# Substitutions in a nanobody designed against a putative Se/S carrier protein-like domain

The target was a putative Se/S carrier protein-like domain-containing protein from the Terrabacteria group.

Target sequence: MPLRKKPACVIAFSSTSAAMAAEACFQERGLPGRIIPLPREISEGCGLSWKADPKDEEALTKALDDAGIAYDRTYLVTI

Starting nanobody (numbered sequentially along the chain): QVQLVESGGGSVQAGGSLRLSCAASGSTSSIYFVGWFRQAPGKEREGVAALDKSSGITYYADSVKGRFTVSLDNAKNTVYLQMNSLKPEDTALYYCAASVPLGDGYDSDNAKLYWGQGTQVTVSA

Here is the predicted structure of the unmutated complex.
Amino acid sequence: MPLRKKPACVIAFSSTSAAMAAEACFQERGLPGRIIPLPREISEGCGLSWKADPKDEEALTKALDDAGIAYDRTYLVTI
Amino acid sequence: QVQLVESGGGSVQAGGSLRLSCAASGSTSSIYFVGWFRQAPGKEREGVAALDKSSGITYYADSVKGRFTVSLDNAKNTVYLQMNSLKPEDTALYYCAASVPLGDGYDSDNAKLYWGQGTQVTVSA
Repeated sequence: MPLRKKPACVIAFSSTSAAMAAEACFQERGLPGRIIPLPREISEGCGLSWKADPKDEEALTKALDDAGIAYDRTYLVTI
Repeated sequence: QVQLVESGGGSVQAGGSLRLSCAASGSTSSIYFVGWFRQAPGKEREGVAALDKSSGITYYADSVKGRFTVSLDNAKNTVYLQMNSLKPEDTALYYCAASVPLGDGYDSDNAKLYWGQGTQVTVSA
């Protein structure tokens, strides 16, 4: 049975290095989410993106901003 | 906790094919993400092809679409990259990556990304 799709926050990065730095930052801070491939619905970004619950978007982007880690932008994607 | 070992690299003429393999060992039963990345000299590592087992999401870089296929053999814990119609621009060190959950989690649990040491692909004109 296929999994039911649901809305997710997806953070796109312009580089693999930025995505890896973001993963380390999130894990160090105990923030939720995980790496996924960049969904096809997102036309720009590197091959790595961060998937999380939409309710966590603000905490994640604040952590990236505080750490000076560049990201492209966030998306709401049903996946 | 997870070790990834790439193989299948080598030298091939343009237009040829290679299949890369990535053997995963250790705590592999819950690998969710598998992918291939590459790095040419003087360039940043870039995504080539990837898939997420739980969501079915696949990724292919525009430069490889229609030529490369990523797949996973769950029984062998082995990730493959089939590379057809190879071009000199595909010359690079190819890395396997895989992600596993950090706990007894579901889709929303944190996961860690592991990398192999790479296998060289050289495509001559």

All structures and effects on binding were computed, not measured.

## 1. Ile57Thr/Ala111Gly

Relative to the starting template, Ile57Thr/Ala111Gly was predicted to make the nanobody a poorer binder. Ile57 in CDR2 had rested against target Pro37, Pro39 and Ile79, while Ala111 in CDR3 had touched target Arg34 and hydrogen-bonded through its backbone to Gln27. The variant could not be placed reliably. Both substitutions removed nonpolar surface, and either could have been responsible.

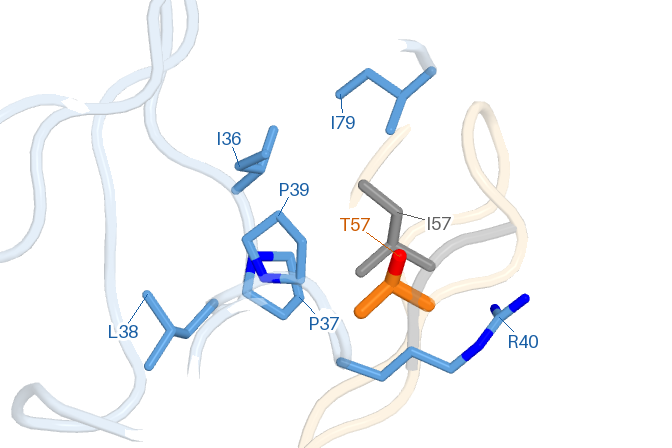
Ile57Thr near target Pro37, Pro39 and Ile79, with the old side chain gray, the new one orange and target residues blue. These views use one predicted model apiece and draw its polar contacts as dashes; a bond that most other predictions lack is treated as absent in the text.

## 2. Tyr32Gln/Tyr106Ser

With Tyr32Gln/Tyr106Ser introduced, predicted affinity fell sharply. Both tyrosines had engaged target Arg34, Tyr32 in CDR1 by packing and Tyr106 in CDR3 through a backbone hydrogen bond. No dependable complex emerged. Aromatic rings pair well with arginine, so losing the ring at position 32 was one plausible cause.

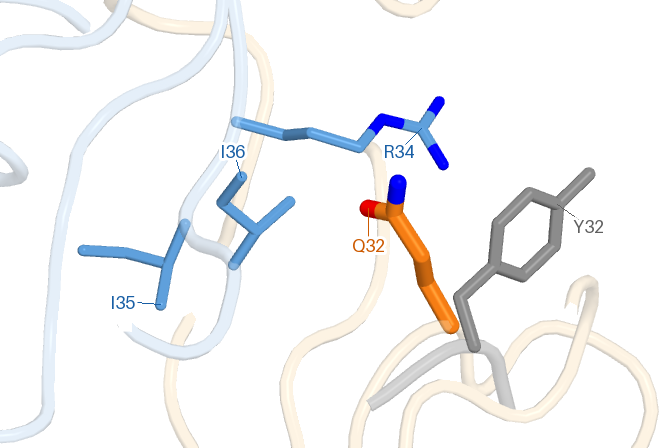
Tyr32Gln, laid onto the template's pose, near target Arg34, Ile35 and Ile36.

## 3. Asp104Ser/Ala111Gly

The Asp104Ser/Ala111Gly variant showed better predicted binding and became the template. CDR3 position 104 made no consistent target contact before or after. Gly111 kept the bond to target Gln27 and, in place of alanine's packing against Arg34, bonded backbone to backbone with target Gly33. Losing the methyl group may have let the chains approach more closely. Elsewhere, binder Ser54 gained a hydrogen bond to target Arg34, and binder Phe33 lost contact with target Ile35. In hindsight, Ile57Thr was the likelier liability in variant 1.

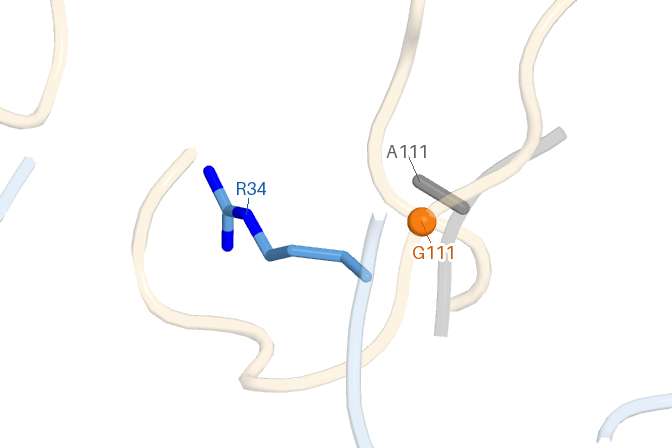
Ala111Gly beside target Arg34.

## 4. Ser99Asn/Leu113Tyr

Ser99Asn/Leu113Tyr greatly loosened the binder's predicted hold on the target. In CDR3, Ser99 had lacked a stable contact, whereas Leu113 had lain against target Ile35 and bonded through its backbone to Glu23. The variant's position was uncertain. Both replacements were larger, which suggested crowding at one site or both.

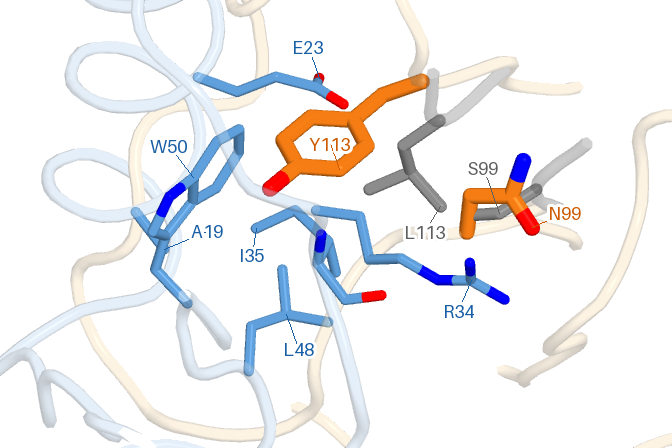
Ser99Asn/Leu113Tyr, laid onto the template's pose, near target Glu23, Ile35 and Leu48.

## 5. Ile57Met/Gly111Glu

Ile57Met/Gly111Glu was a large predicted regression from the template. Ile57 had contacted target Pro37 and Pro39, and the Gly111 backbone had bonded to target Gln27 and Gly33. No binding mode was well defined. Glutamate would bring bulk and charge to a close backbone pairing near target Glu23, although the flexible methionine may also have fitted the prolines poorly.

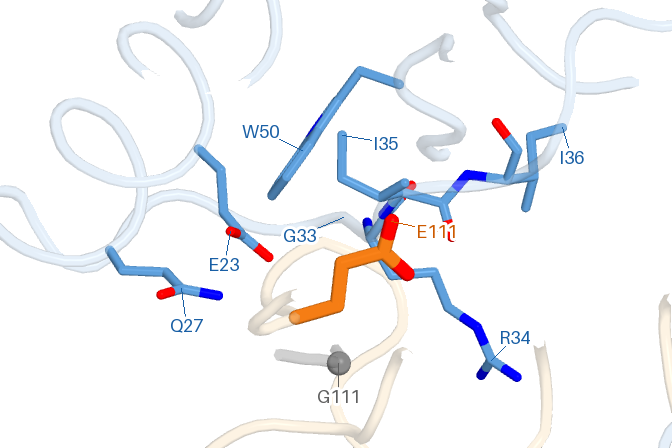
Gly111Glu, laid onto the template's pose, near target Glu23, Gln27 and Gly33.

## 6. Tyr32Phe/Asp109Ser

Introducing Tyr32Phe/Asp109Ser was predicted to improve binding, and this variant became the template. Phe32 preserved the ring contact with target Arg34, and Ser109 in CDR3, like the aspartate, only grazed target Gly33 and Arg34. Binder Asp52 gained a salt bridge to Arg34, and binder Phe33 regained target Ile35. Hydrogen bonds from binder Ser54 to Arg34 and from binder Glu44 to target Ser17 disappeared. The benefit may have come from this rearrangement, but could not be assigned to either substitution.

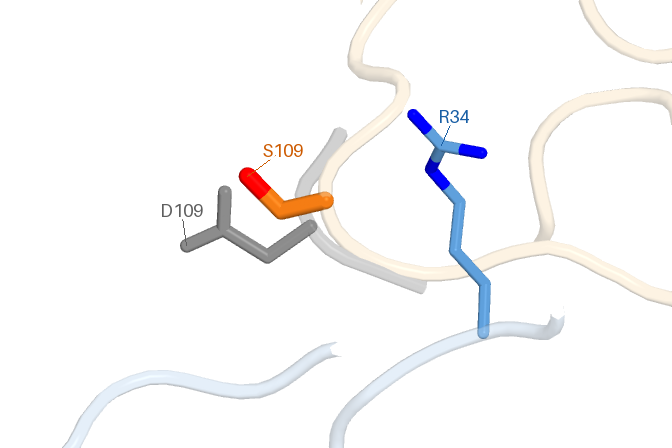
Asp109Ser beside target Arg34.

## 7. Phe32Tyr/Lys112Glu

Relative to the template, Phe32Tyr/Lys112Glu made a much poorer predicted binder. Tyr32 still lay against target Arg34 and added a hydrogen bond to the Ile35 backbone. In CDR3, Lys112 had rested on target Gln27, but Glu112 only brushed Gln27 and Glu23, whose like charge may have repelled it. Binder Gly111 lost its bond to target Gly33, and binder Leu113 lost target Ile35. New contacts from binder Phe37 and Ser54 did not compensate.

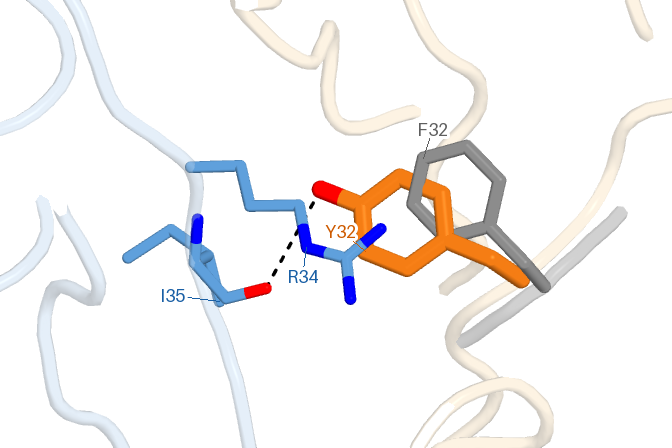
Phe32Tyr beside target Arg34 and Ile35.

## 8. Asn110Tyr/Lys112Glu

With Asn110Tyr/Lys112Glu introduced, predicted affinity fell. Asn110 in CDR3 had hydrogen-bonded to the backbone of target Gly33, whereas Tyr110 lay against target Pro32 instead. Glu112 again gave up lysine's packing on target Gln27, and the bond from binder Gly111 to target Gly33 was again absent. A ring against proline apparently did not offset these losses.

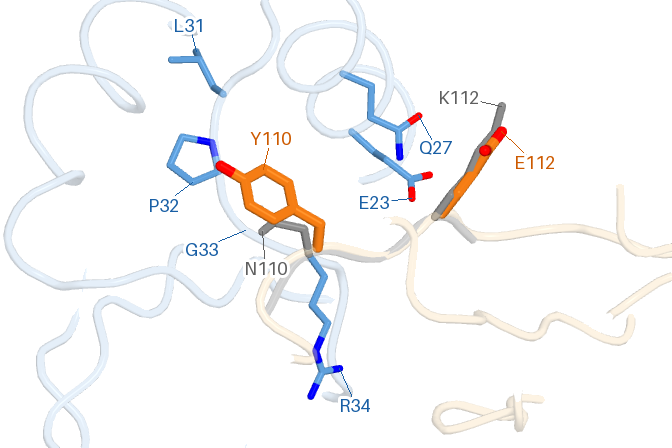
Asn110Tyr/Lys112Glu near target Glu23, Gln27, Pro32 and Gly33.

## 9. Ser99Met/Asn110Tyr

The Ser99Met/Asn110Tyr variant showed far poorer predicted binding and adopted a different pose. Met99 reached target Ile35, Ile36 and Pro37, where serine had made no lasting contact. Tyr110 exchanged asparagine's bond to target Gly33 for packing against Arg34 and Lys51. The long methionine may have forced the reorientation, so its new contacts came at the expense of the original fit.

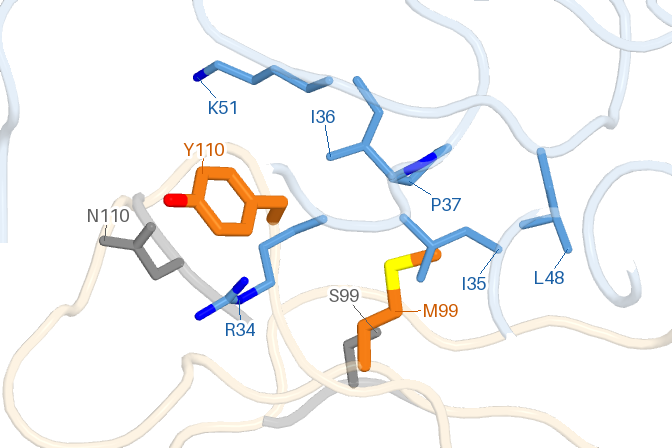
Ser99Met/Asn110Tyr, with the old binder laid onto the new pose, near target Arg34, Ile35, Pro37 and Lys51.

## 10. Phe32Tyr/Asn110Tyr

Phe32Tyr/Asn110Tyr loosened the binder's predicted hold. Tyr32 met target Arg34 as phenylalanine had, and Tyr110 covered target Leu31 and Pro32. However, target Gly33 lost its hydrogen bonds to both Asn110 and Gly111 of the binder. As in variant 8, nonpolar contact seemed a poor exchange for that pairing, though the restored hydroxyl at position 32 may also have contributed.

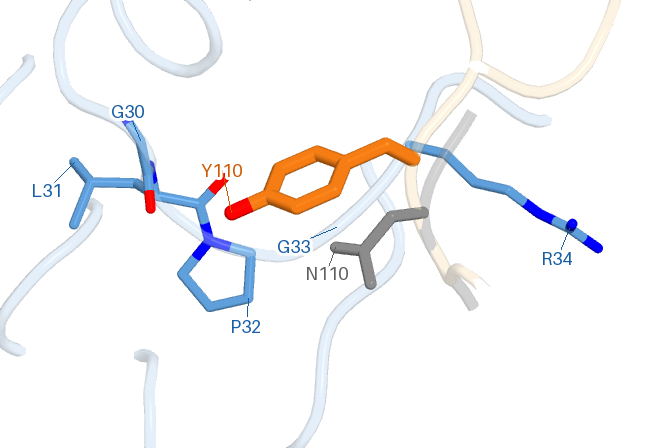
Asn110Tyr near target Leu31, Pro32 and Gly33.

## 11. Phe32Tyr/Ser99Met

Phe32Tyr/Ser99Met was a large regression in predicted binding. The ring at position 32 stayed against target Arg34. Met99 gained contact with target Ile35 while binder Phe33 lost it, suggesting that methionine displaced an existing partner rather than filling a gap. Every enlargement of Ser99 had now accompanied a steep decline, though always alongside another substitution.

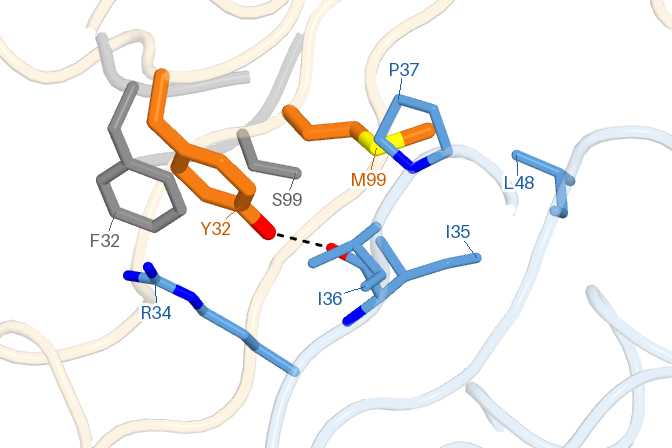
Phe32Tyr/Ser99Met near target Arg34, Ile35 and Pro37.

## 12. Asp52Gln/Leu102Tyr

Introducing Asp52Gln/Leu102Tyr was predicted to weaken binding greatly. Asp52 in CDR2 had formed the salt bridge with target Arg34 and touched Pro37, while Leu102 in CDR3 had only skimmed target Gln27. The variant had no reliable placement. Neutral glutamine could not maintain a salt bridge, and tyrosine might have crowded the loop, but these effects were not separable.

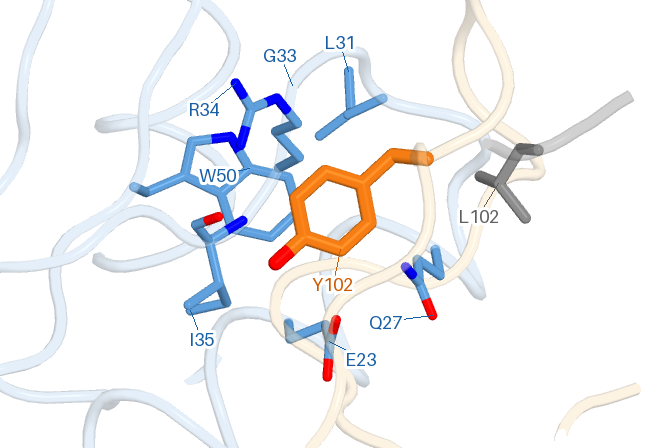
Leu102Tyr, laid onto the template's pose, near target Glu23, Gln27 and Arg34.

## 13. Pro101Phe/Asn110Tyr

Relative to the template, Pro101Phe/Asn110Tyr made a better predicted binder, and both substitutions were carried forward. Pro101 in CDR3 had made no regular contact, but Phe101 lay against target Arg34, a favorable pairing of ring and cation. Tyr110 again traded the bond to target Gly33 for contact with Pro32. The pose shifted, and this time binder Ser109 gained a backbone bond to Gly33. Binder Ala50 and Asp52 left target Pro37, and the Asp52 salt bridge broke. Since Asn110Tyr had previously appeared only in poorer variants, the gain probably depended on Phe101, alone or together with Tyr110.

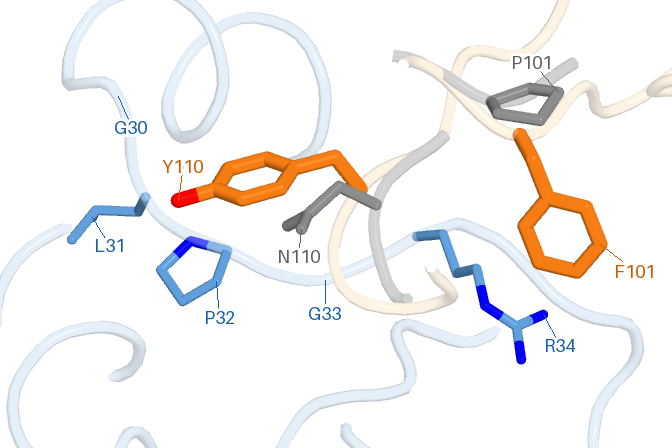
Pro101Phe/Asn110Tyr near target Pro32, Gly33 and Arg34.

## 14. Ser108Tyr/Lys112Glu

With Ser108Tyr/Lys112Glu introduced, predicted affinity dropped steeply. Ser108 in CDR3 had bonded through its backbone to target Arg34, and Lys112 had lightly touched target Glu23 and Gln27. The complex could not be modelled with confidence. Tyrosine may have disturbed the loop, and another decline with Glu112 was consistent with an acidic residue being unwelcome near Glu23.

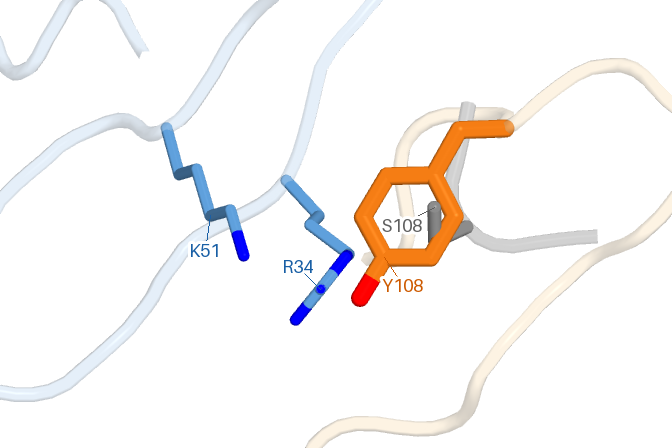
Ser108Tyr, laid onto the template's pose, near target Arg34 and Lys51.

## 15. Phe32Ser/Phe101Gln

The Phe32Ser/Phe101Gln variant showed much poorer predicted binding. Phe32 had contacted target Arg34 and Ile35, and Phe101 had also met Arg34. Ser32 scarcely reached the arginine, and Gln101 found no consistent partner. The pose shifted, restoring the earlier contacts of binder Ala50 and Asp52, including the salt bridge, but costing contacts at binder Ser108, Tyr110 and Gly111. The salt bridge apparently could not replace the rings and the CDR3 contacts.

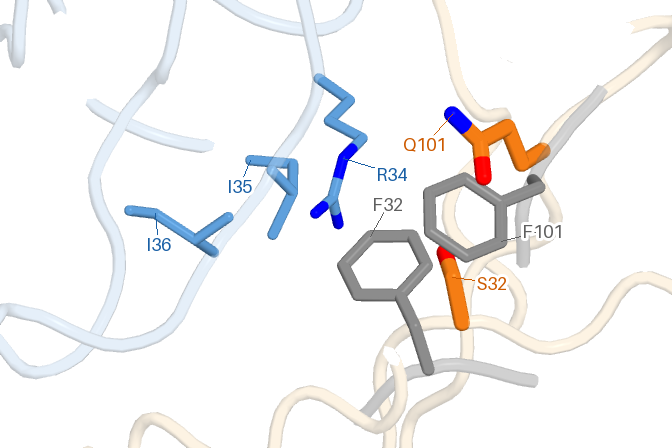
Phe32Ser/Phe101Gln near target Arg34, Ile35 and Ile36.

## 16. Phe32His/Phe101Val

Phe32His/Phe101Val left the binder's predicted hold far looser. Both new residues still touched target Arg34, and His32 added a hydrogen bond to it. Contact with target Ile35 was lost at position 32 and gained at binder Leu113. Merely touching the arginine therefore seemed insufficient, perhaps because polar histidine and small valine offered less of a nonpolar face than the phenyl rings.

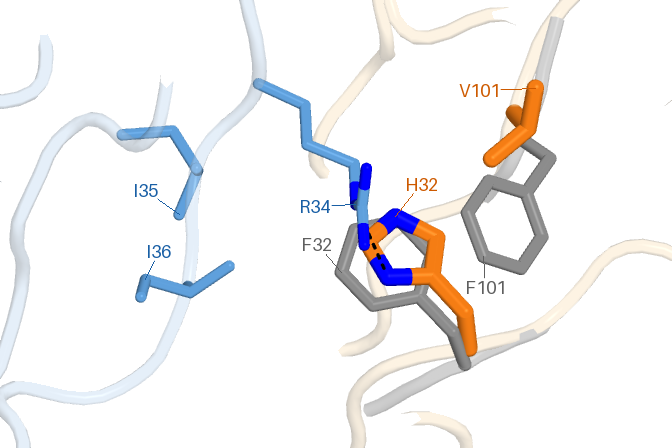
Phe32His/Phe101Val near target Arg34, Ile35 and Ile36.

## 17. Ala50Pro/Tyr110Met

Ala50Pro/Tyr110Met was a predicted regression from the template. Pro50 in CDR2 sat against target Pro37 and Cys46, which alanine had hardly reached, and Met110 retained the contact with target Pro32. These contacts did not explain the decline. Proline may have strained the binder's strand, or methionine may have matched Pro32 less well than a flat ring.

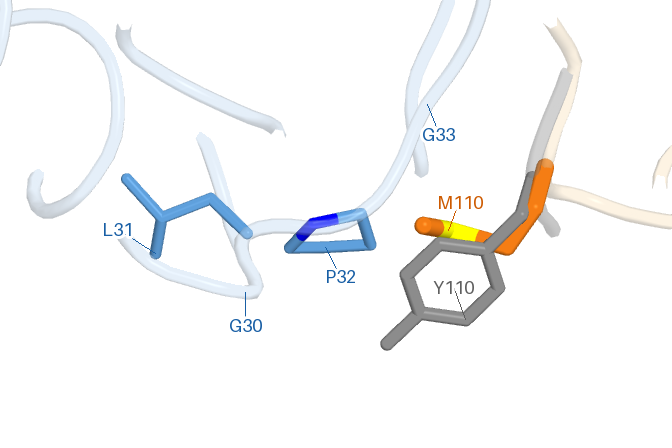
Tyr110Met near target Leu31, Pro32 and Gly33.

## 18. Phe101Trp/Tyr110Leu

Introducing Phe101Trp/Tyr110Leu was predicted to weaken binding markedly. Trp101 still met target Arg34 and Leu110 still met target Pro32, so the contacts gave no clear cause. Shape may have mattered, with tryptophan too large or leucine, like methionine, an inadequate replacement for the tyrosine ring.

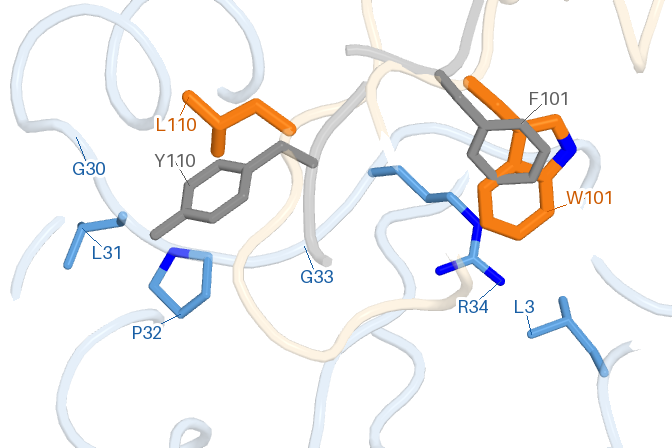
Phe101Trp/Tyr110Leu near target Pro32, Gly33 and Arg34.

## 19. Phe33Tyr/Ser108Lys

Relative to the template, Phe33Tyr/Ser108Lys made a poorer predicted binder. Phe33 in CDR1 had spanned target Ile35, Ile36, Pro37 and Leu48, but Tyr33 kept only Pro37 and Leu48, while binder Leu113 picked up Ile35. Lys108 preserved the backbone bond to target Arg34. The hydroxyl may have suited the hydrophobic patch poorly, and lysine brought positive charge near the arginine.

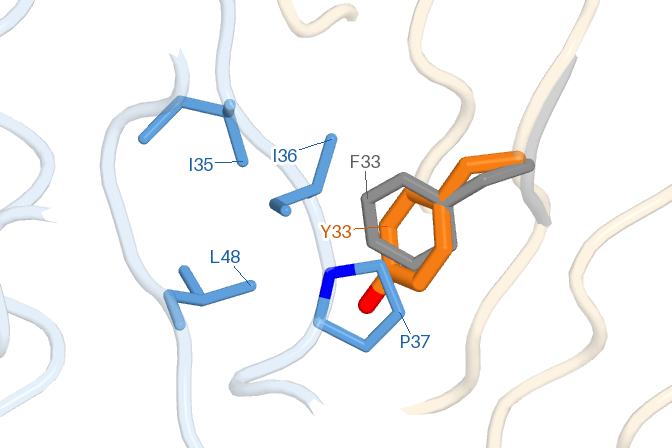
Phe33Tyr near target Ile35, Ile36, Pro37 and Leu48.

## The final design and the target's preferences

Variant 13 was the best overall and was predicted to bind far better than the starting nanobody, with a confidently modelled interface. It carried Tyr32Phe/Pro101Phe/Asp104Ser/Asp109Ser/Asn110Tyr/Ala111Gly.

Final sequence: QVQLVESGGGSVQAGGSLRLSCAASGSTSSIFFVGWFRQAPGKEREGVAALDKSSGITYYADSVKGRFTVSLDNAKNTVYLQMNSLKPEDTALYYCAASVFLGSGYDSSYGKLYWGQGTQVTVSA

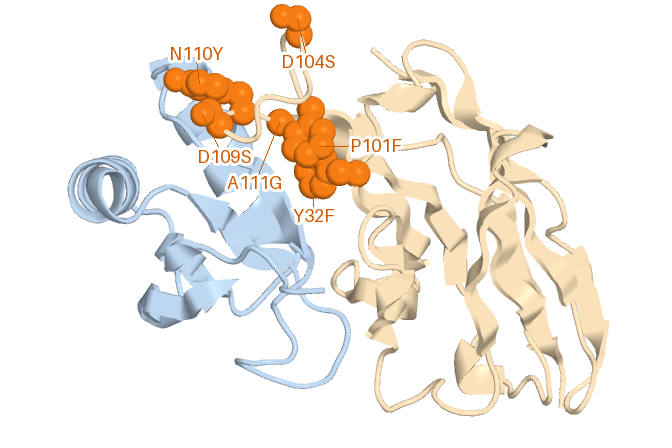
The final complex, with the target pale blue, the binder pale orange and side chains that differ from the start as orange spheres.

The predictions favored phenylalanine at binder positions 32 and 101 against target Arg34, and at position 33 on the hydrophobic patch of target Ile35, Ile36, Pro37 and Leu48. Tyrosine at 110 suited target Pro32, but only in the company of Phe101. They also favored small CDR3 residues where the backbone did the bonding: Ser108 to target Arg34, Ser109 to Gly33, and Gly111 to Gly33 and Gln27. The backbone of binder Leu113 anchored the loop to target Glu23.

Binder Ile57, Thr58 and Tyr59 engaged target Arg40, with Tyr59 also reaching Pro37 and Cys46. Framework Phe37, Arg45 and Trp115 surrounded target Thr16, with further contacts to Leu48 and Met20. Binder Asp62 remained close to the like charge of target Glu44, a possible weakness that was not tested.

The predictions disfavored larger residues at binder position 99, glutamate at 111 or 112, replacement of Ile57, and smaller or more polar residues in place of the interface phenylalanines. Because substitutions were always paired, these preferences were inferences, best supported where they recurred. Added contacts generally did not help when the hydrogen bonding between CDR3 and target Gly33 was lost.